# A nanobody against a LysR-family helix-turn-helix protein

An arginine on one of the target's helices, flanked by alanine and leucine, offers a binder both a charged tip and a long stem to pack against. The target is an actinomycete regulatory helix-turn-helix protein of the LysR family, possibly a single domain of it, and the binder is a nanobody. All structures and binding changes here are computed, not measured.

Target sequence: MLDVTRLRVLDAVARLGSVTAAAKELHYTQPTASHHLARLEAETGARLLQRAGRRVRLTPAGQLLAGRAAEIIGRIDAAGNELAAHVGLTTGLVRLVLQRQLVCVW

Starting nanobody: QVQLVESGGALVQPGGSLRLSCAASGFTDPIYYVRWYRQAPGKEREWVAGMQVINGATSYEDSVKGRFTISRDDARNTVYLQMNSLKPEDTAVYYCNVISYREYWGQGTQVTVSS

Computed backbone of the complex, before any changes:
Amino acid sequence: MLDVTRLRVLDAVARLGSVTAAAKELHYTQPTASHHLARLEAETGARLLQRAGRRVRLTPAGQLLAGRAAEIIGRIDAAGNELAAHVGLTTGLVRLVLQRQLVCVW
Amino acid sequence: QVQLVESGGALVQPGGSLRLSCAASGFTDPIYYVRWYRQAPGKEREWVAGMQVINGATSYEDSVKGRFTISRDDARNTVYLQMNSLKPEDTAVYYCNVISYREYWGQGTQVTVSS
Repeated sequence: MLDVTRLRVLDAVARLGSVTAAAKELHYTQPTASHHLARLEAETGARLLQRAGRRVRLTPAGQLLAGRAAEIIGRIDAAGNELAAHVGLTTGLVRLVLQRQLVCVW
Repeated sequence: QVQLVESGGALVQPGGSLRLSCAASGFTDPIYYVRWYRQAPGKEREWVAGMQVINGATSYEDSVKGRFTISRDDARNTVYLQMNSLKPEDTAVYYCNVISYREYWGQGTQVTVSS
């Protein structure tokens, strides 16, 4: 089963072209980011990365999965933003009421 | 067929600005990632900037942060790299790169920063 944490690492590698840069962005150590990618390869049965000099490149399977990761993560972020906007409206109304109450008792 | 064509490379003085363009054509599937790479003489091609198209997340190599901006114009199907405060160290061939269901490269455009 695909794991969202591992997909976020793959997404960062696709965007930045480097496991080290992806790790830095995600606030992981490089070994932790590499571990997630190795687990993703093991769980999918596909090699996703290959060496290209000092850097890594996505294999054809890695490119395919990275595209799907972009879609999945984009939808997760959109759902979170939609929920935050909904909660913000509800919290904003409660905060407005609390602010009035606090001003009245303060 | 899928094509990526870079343009906008030029000779500029230190401190100058350039905007590189990368015209994408022939794509029938969504573009998911857009990236800029550069290759200086005698060096390996290196990543400069990247964008995930769906959520708009961008990242930059440390030496270009605050000076370079990657962007995309969906209406013109074009990717840009705005380069400000250019330094001699930015001299390189700049390559556009995209990932759809496959990775695609442009042919490169030369940027030279010199007095």

Numbering is sequential along each chain, with no antibody scheme. In the starting model, that arginine, target R15, meets binder Y33, R35, W47, A57 and S59. Each round mutates the running best and is compared with it.

## Round 1: Y33P and R102S

Y33P in CDR1 with R102S in CDR3 is expected to reduce affinity sharply. Binder Y33 hydrogen-bonds to target D11 and the A66 backbone and packs against A14, R15 and A70, while binder R102 only grazes target Q63. The variant has no reliable pose. Losing the tyrosine is the likelier cause, though neither mutation is tested alone.

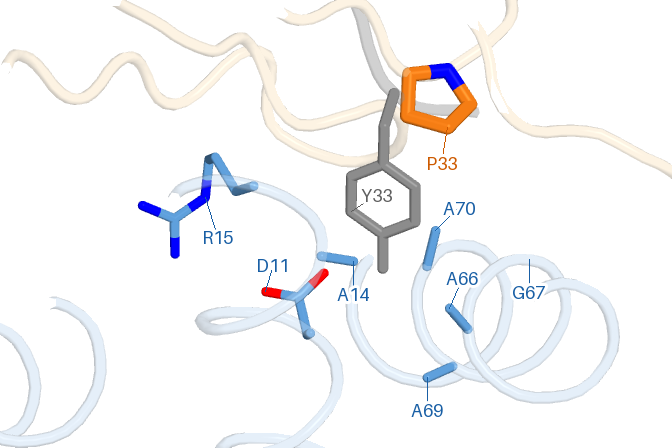
Y33P laid onto the earlier pose near target D11, R15 and A66, with the old side chain gray, the new one orange and target residues blue. Throughout, dashed lines are the polar contacts of just the one model drawn; the discussion ignores those that don't recur across predictions.

## Round 2: Q52N

Q52N in CDR2 is expected to enhance affinity. The glutamine packs on target A70 and hydrogen-bonds to its backbone; the shorter asparagine instead bonds to target D11 and rests against R15. An amide bond to a charged partner plausibly outweighs binder I54's lost packing on target E71 and G74. The variant becomes the running best.

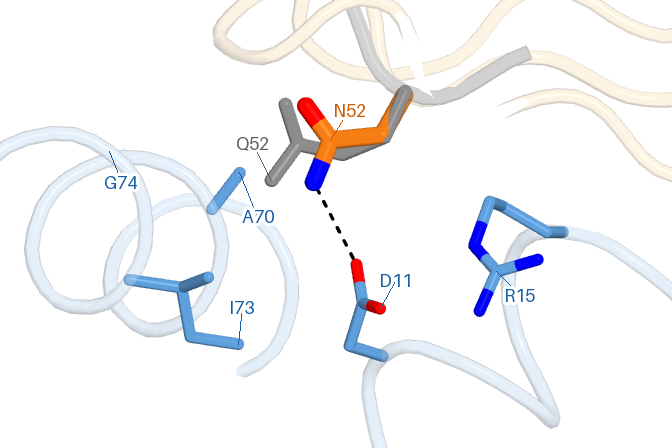
Q52N with target D11, R15 and A70.

## Round 3: N55R

With N55R in CDR2, affinity is expected to fall. Arginine replaces a hydrogen bond to target D77 with salt bridges to D11 and D77, and packs on I73 and G74. However, it also approaches target R8 and R15, and binder N52 stops packing on R15. Like-charge repulsion may cancel the gains, and N55 stays.

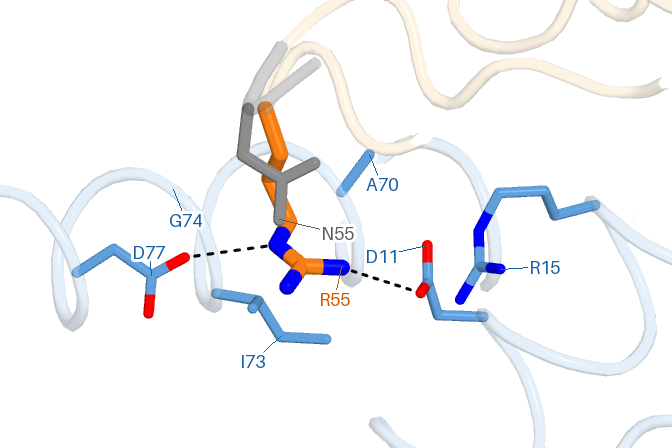
N55R with target D11, R15 and D77.

## Round 4: A57V and T58I

The CDR2 pair A57V and T58I is expected to enhance affinity. Binder V57 packs on target R15 as alanine did, perhaps covering more of its stem. Binder T58 only brushes R15, I58 has no stable contact, and N52 loses its R15 packing. The contacts do not clearly explain the gain, and both mutations carry forward.

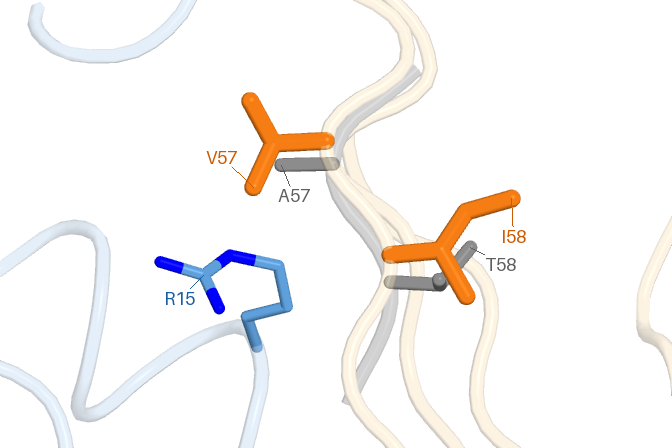
A57V and T58I with target R15.

## Round 5: G50V

A large drop in affinity is expected from G50V in CDR2. The glycine hardly touches target R15, yet valine leaves no dependable pose. There may be no room for a branched side chain, so G50 is kept.

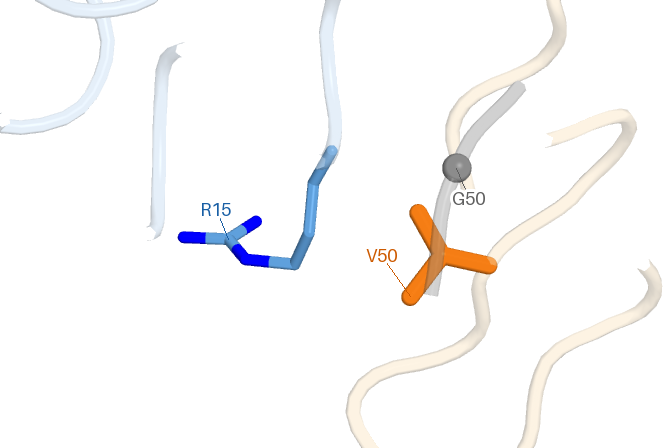
G50V with target R15.

## Round 6: Y32F and S100N

Together, Y32F in CDR1 and S100N in CDR3 are expected to reduce affinity. Phenylalanine keeps the packing on target G67, A70 and E71 but lacks the hydroxyl for bonding to R68 and E71. Binder position 100 skims target Q63 either way. Elsewhere, binder Y101 gains contact with target R68, and I99 leaves target A14. The missing hydroxyl may be the cost; both mutations are dropped.

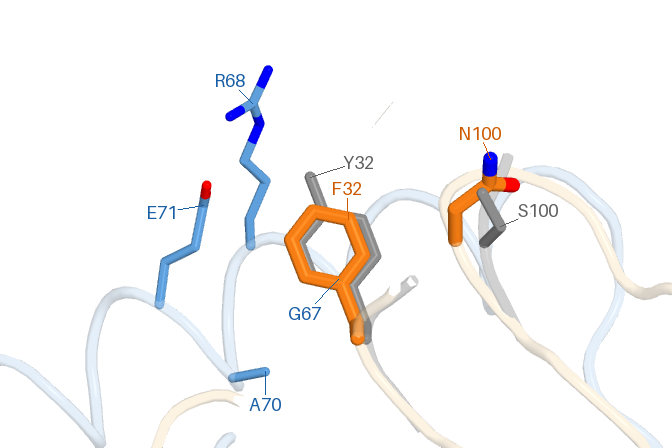
Y32F and S100N with target G67, R68, A70 and E71.

## Round 7: Y33R and E103Y

Y33R with the CDR3 mutation E103Y is expected to reduce affinity greatly. No credible pose emerges. The pair removes both the Y33 ring and binder E103's salt bridge to target R57, and either loss could be responsible.

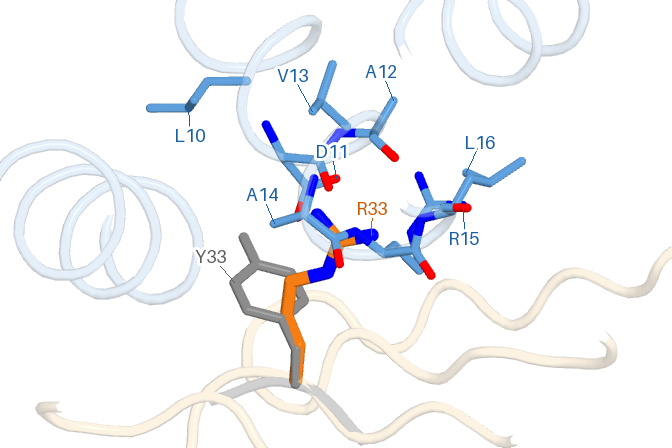
Y33R laid onto the earlier pose near target D11, A14 and R15.

## Round 8: N55H and E103Q

Affinity is expected to decline with N55H and E103Q. The nanobody adopts a different pose, in which binder H55 packs on target D77 without a hydrogen bond. Binder Q103 bonds to target G67 and E71 instead of R57 and Q63. The lost salt bridge may have helped anchor the old pose, which the running best retains.

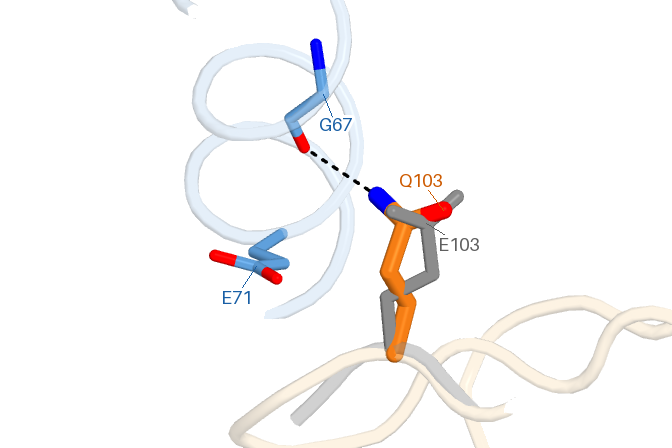
E103Q with target G67 and E71, the old binder laid onto the new pose.

## Round 9: N55R

N55R, now in a binder carrying V57 and I58, is again expected to reduce affinity. The arginine pairs with target D11 and D77 and packs on I73, but still lies close to R8 and R15. This mixed-charge patch appears to prefer the neutral asparagine.

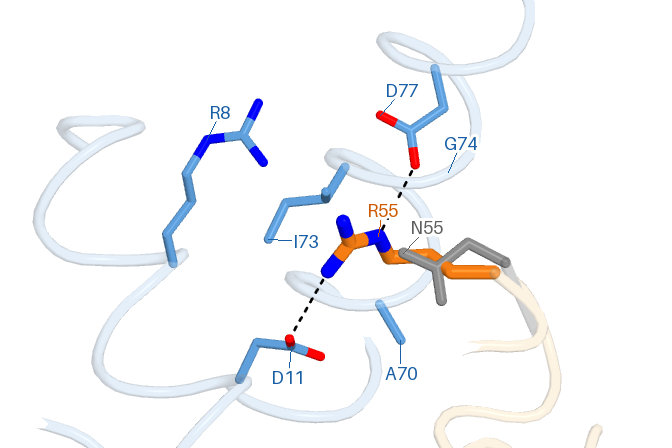
N55R with target R8, D11, I73 and D77.

## Round 10: I54V and Y101F

I54V in CDR2 and Y101F in CDR3 are expected to enhance affinity. Valine preserves the packing on target A70. Binder Y101 barely reaches target Q63, whereas F101 lies against L64, G67 and R68. Shedding the hydroxyl may let the ring settle on this helix, though its effect is not isolated. Both mutations join the running best.

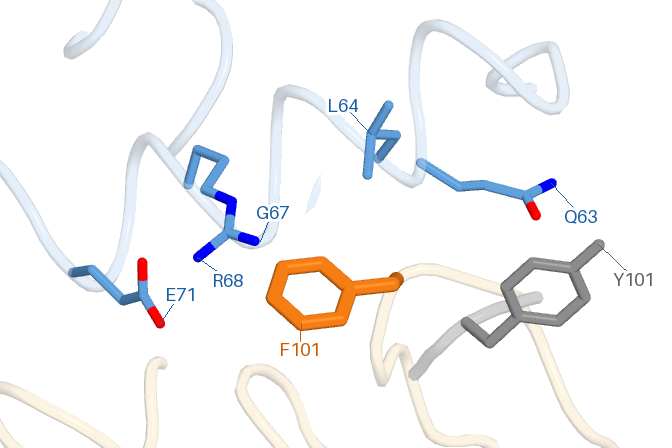
Y101F with target Q63, L64, G67 and R68.

## Round 11: F101D and R102G

The CDR3 mutations F101D and R102G are expected to lower affinity steeply. The ring's packing disappears, and both new residues only skirt the target near E71. Binder I99 and E103 also lose contacts with target Q63. Aspartate probably suits the nonpolar patch poorly, and glycine may loosen the loop. Neither is kept.

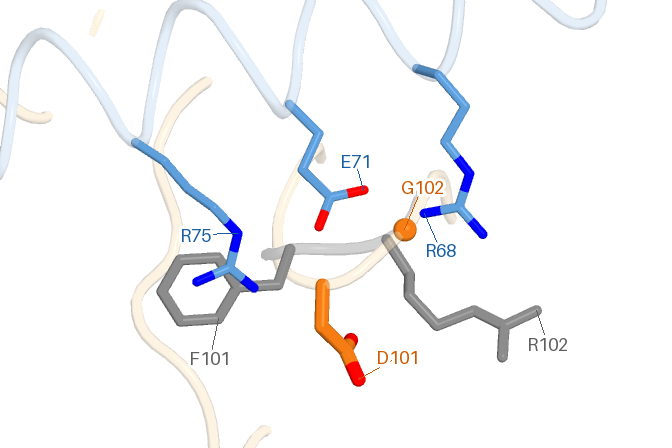
F101D and R102G with target R68, E71 and R75, the old binder laid onto the new pose.

## Round 12: Y32R and M51E

Much weaker affinity is expected for Y32R with the CDR2 mutation M51E. The model finds no trustworthy pose. Binder Y32 loses the ring that covers target G67, A70 and E71. Binder M51 scarcely meets target R15, so a charge there might act by disturbing the nanobody itself.

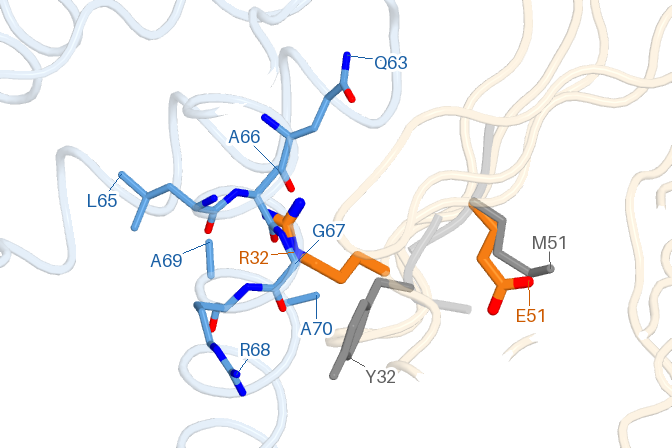
Y32R and M51E laid onto the earlier pose near target G67, R68 and A70.

## Round 13: R35K and I99V

R35K in CDR1 and I99V in CDR3, though conservative, are expected to reduce affinity substantially. Lysine keeps the hydrogen bond to the target A14 backbone and the packing on R15, while the shorter valine nearly loses target Q63. These small changes do not explain so large a drop. R35 and I99 remain.

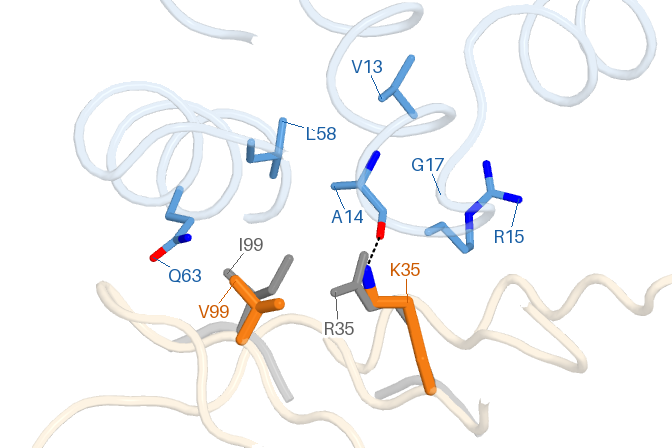
R35K and I99V with target A14, R15 and Q63.

## Round 14: Y32L and N52W

Combining Y32L with N52W is expected to cut affinity severely. No convincing pose results. Leucine cannot hydrogen-bond to target E71, and tryptophan may be too bulky where asparagine bonds to target D11.

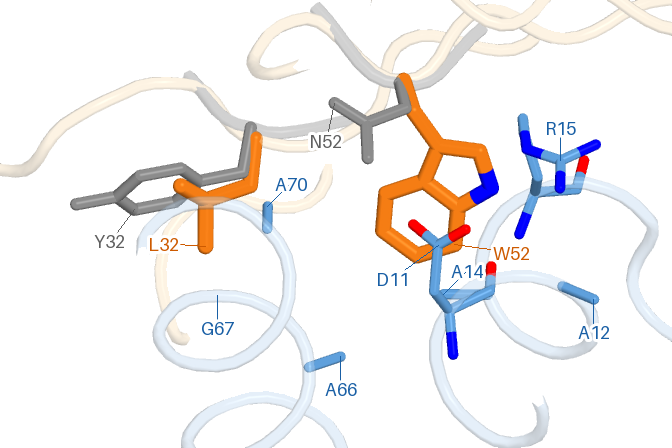
Y32L and N52W laid onto the earlier pose near target D11, R15 and A70.

## Round 15: Y33F and G50I

For Y33F with G50I, the expected loss of affinity is large. The pose cannot be assigned reliably. Phenylalanine lacks the hydroxyl for bonding near target D11, but G50V alone is similarly damaging, so crowding at binder position 50 could suffice.

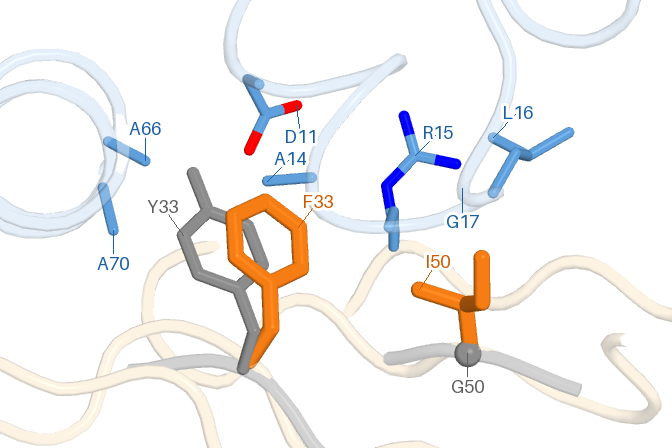
Y33F and G50I laid onto the earlier pose near target D11, R15 and A66.

## Round 16: M51K and N52M

M51K and N52M are expected to reduce affinity heavily. They yield no dependable pose. Methionine gives up binder N52's bond to target D11, and position 51 again takes a charge; the two effects cannot be separated.

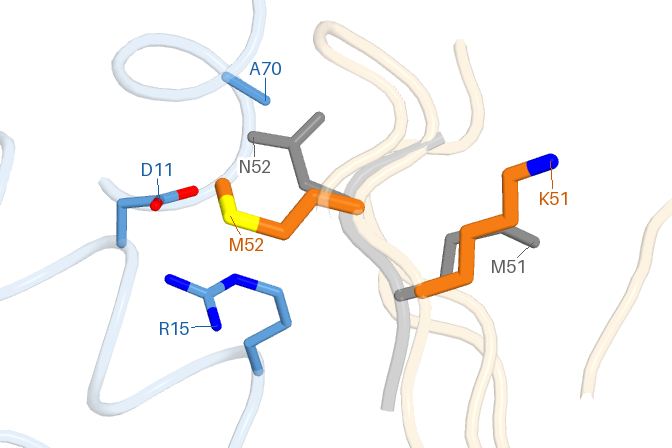
N52M and M51K laid onto the earlier pose near target D11, R15 and A70.

## Round 17: N52Q and F101D

Lower affinity is expected from N52Q with F101D. Glutamine returns to target A70 and gives up D11, while aspartate has no lasting contact in place of the ring's packing. Binder Y32 gains a hydrogen bond to target R68, apparently too little to compensate. The running best stands.

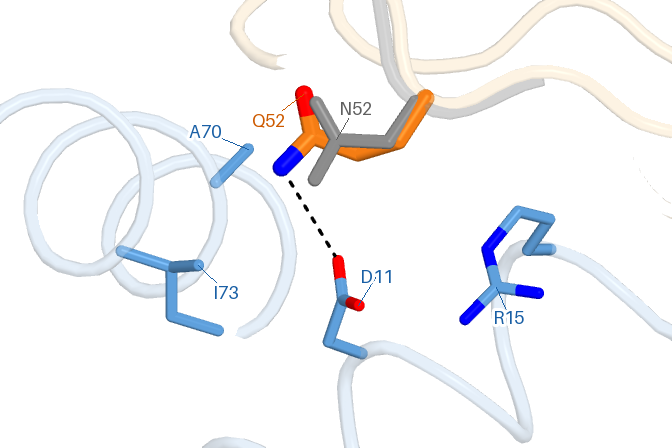
N52Q with target D11, R15 and A70.

## The final design

The best design comes from round 10 and carries Q52N, I54V, A57V, T58I and Y101F. Its interface is predicted with confidence, and its affinity is expected to be far greater than the starting design's.

Final nanobody: QVQLVESGGALVQPGGSLRLSCAASGFTDPIYYVRWYRQAPGKEREWVAGMNVVNGVISYEDSVKGRFTISRDDARNTVYLQMNSLKPEDTAVYYCNVISFREYWGQGTQVTVSS

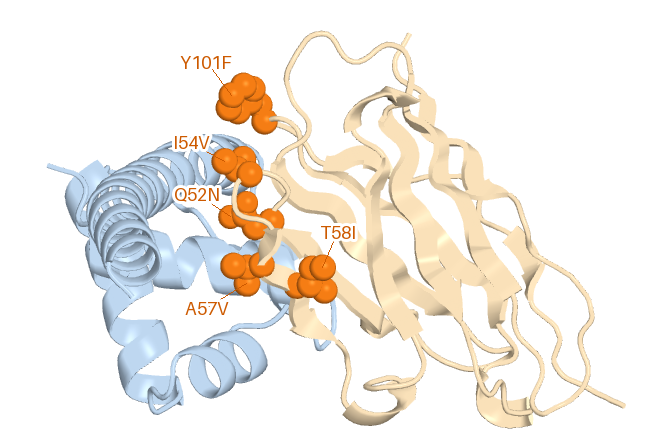
The final complex, target pale blue and binder pale orange, with side chains that differ from the start as orange spheres.

## What this target wants

The predictions favor surrounding target R15 with binder Y33, R35, W47, V57 and S59, and offering neutral hydrogen-bond donors to the nearby aspartates: Y33 and N52 to target D11, and N55 to target D77.

Along the target helix from Q63 to E71, they favor tyrosine at binder position 32 and nonpolar side chains at 54, 99 and 101, notably phenylalanine at 101. Acidic binder residues D62 and E103 pair with target K24 and R57.

The clearest things to avoid are arginine at binder position 55 and branched side chains in place of G50. Evidence from paired mutations also argues against replacing Y32, Y33, N52 or E103, placing a charge at 51 or aspartate at 101, and combining R35K with I99V.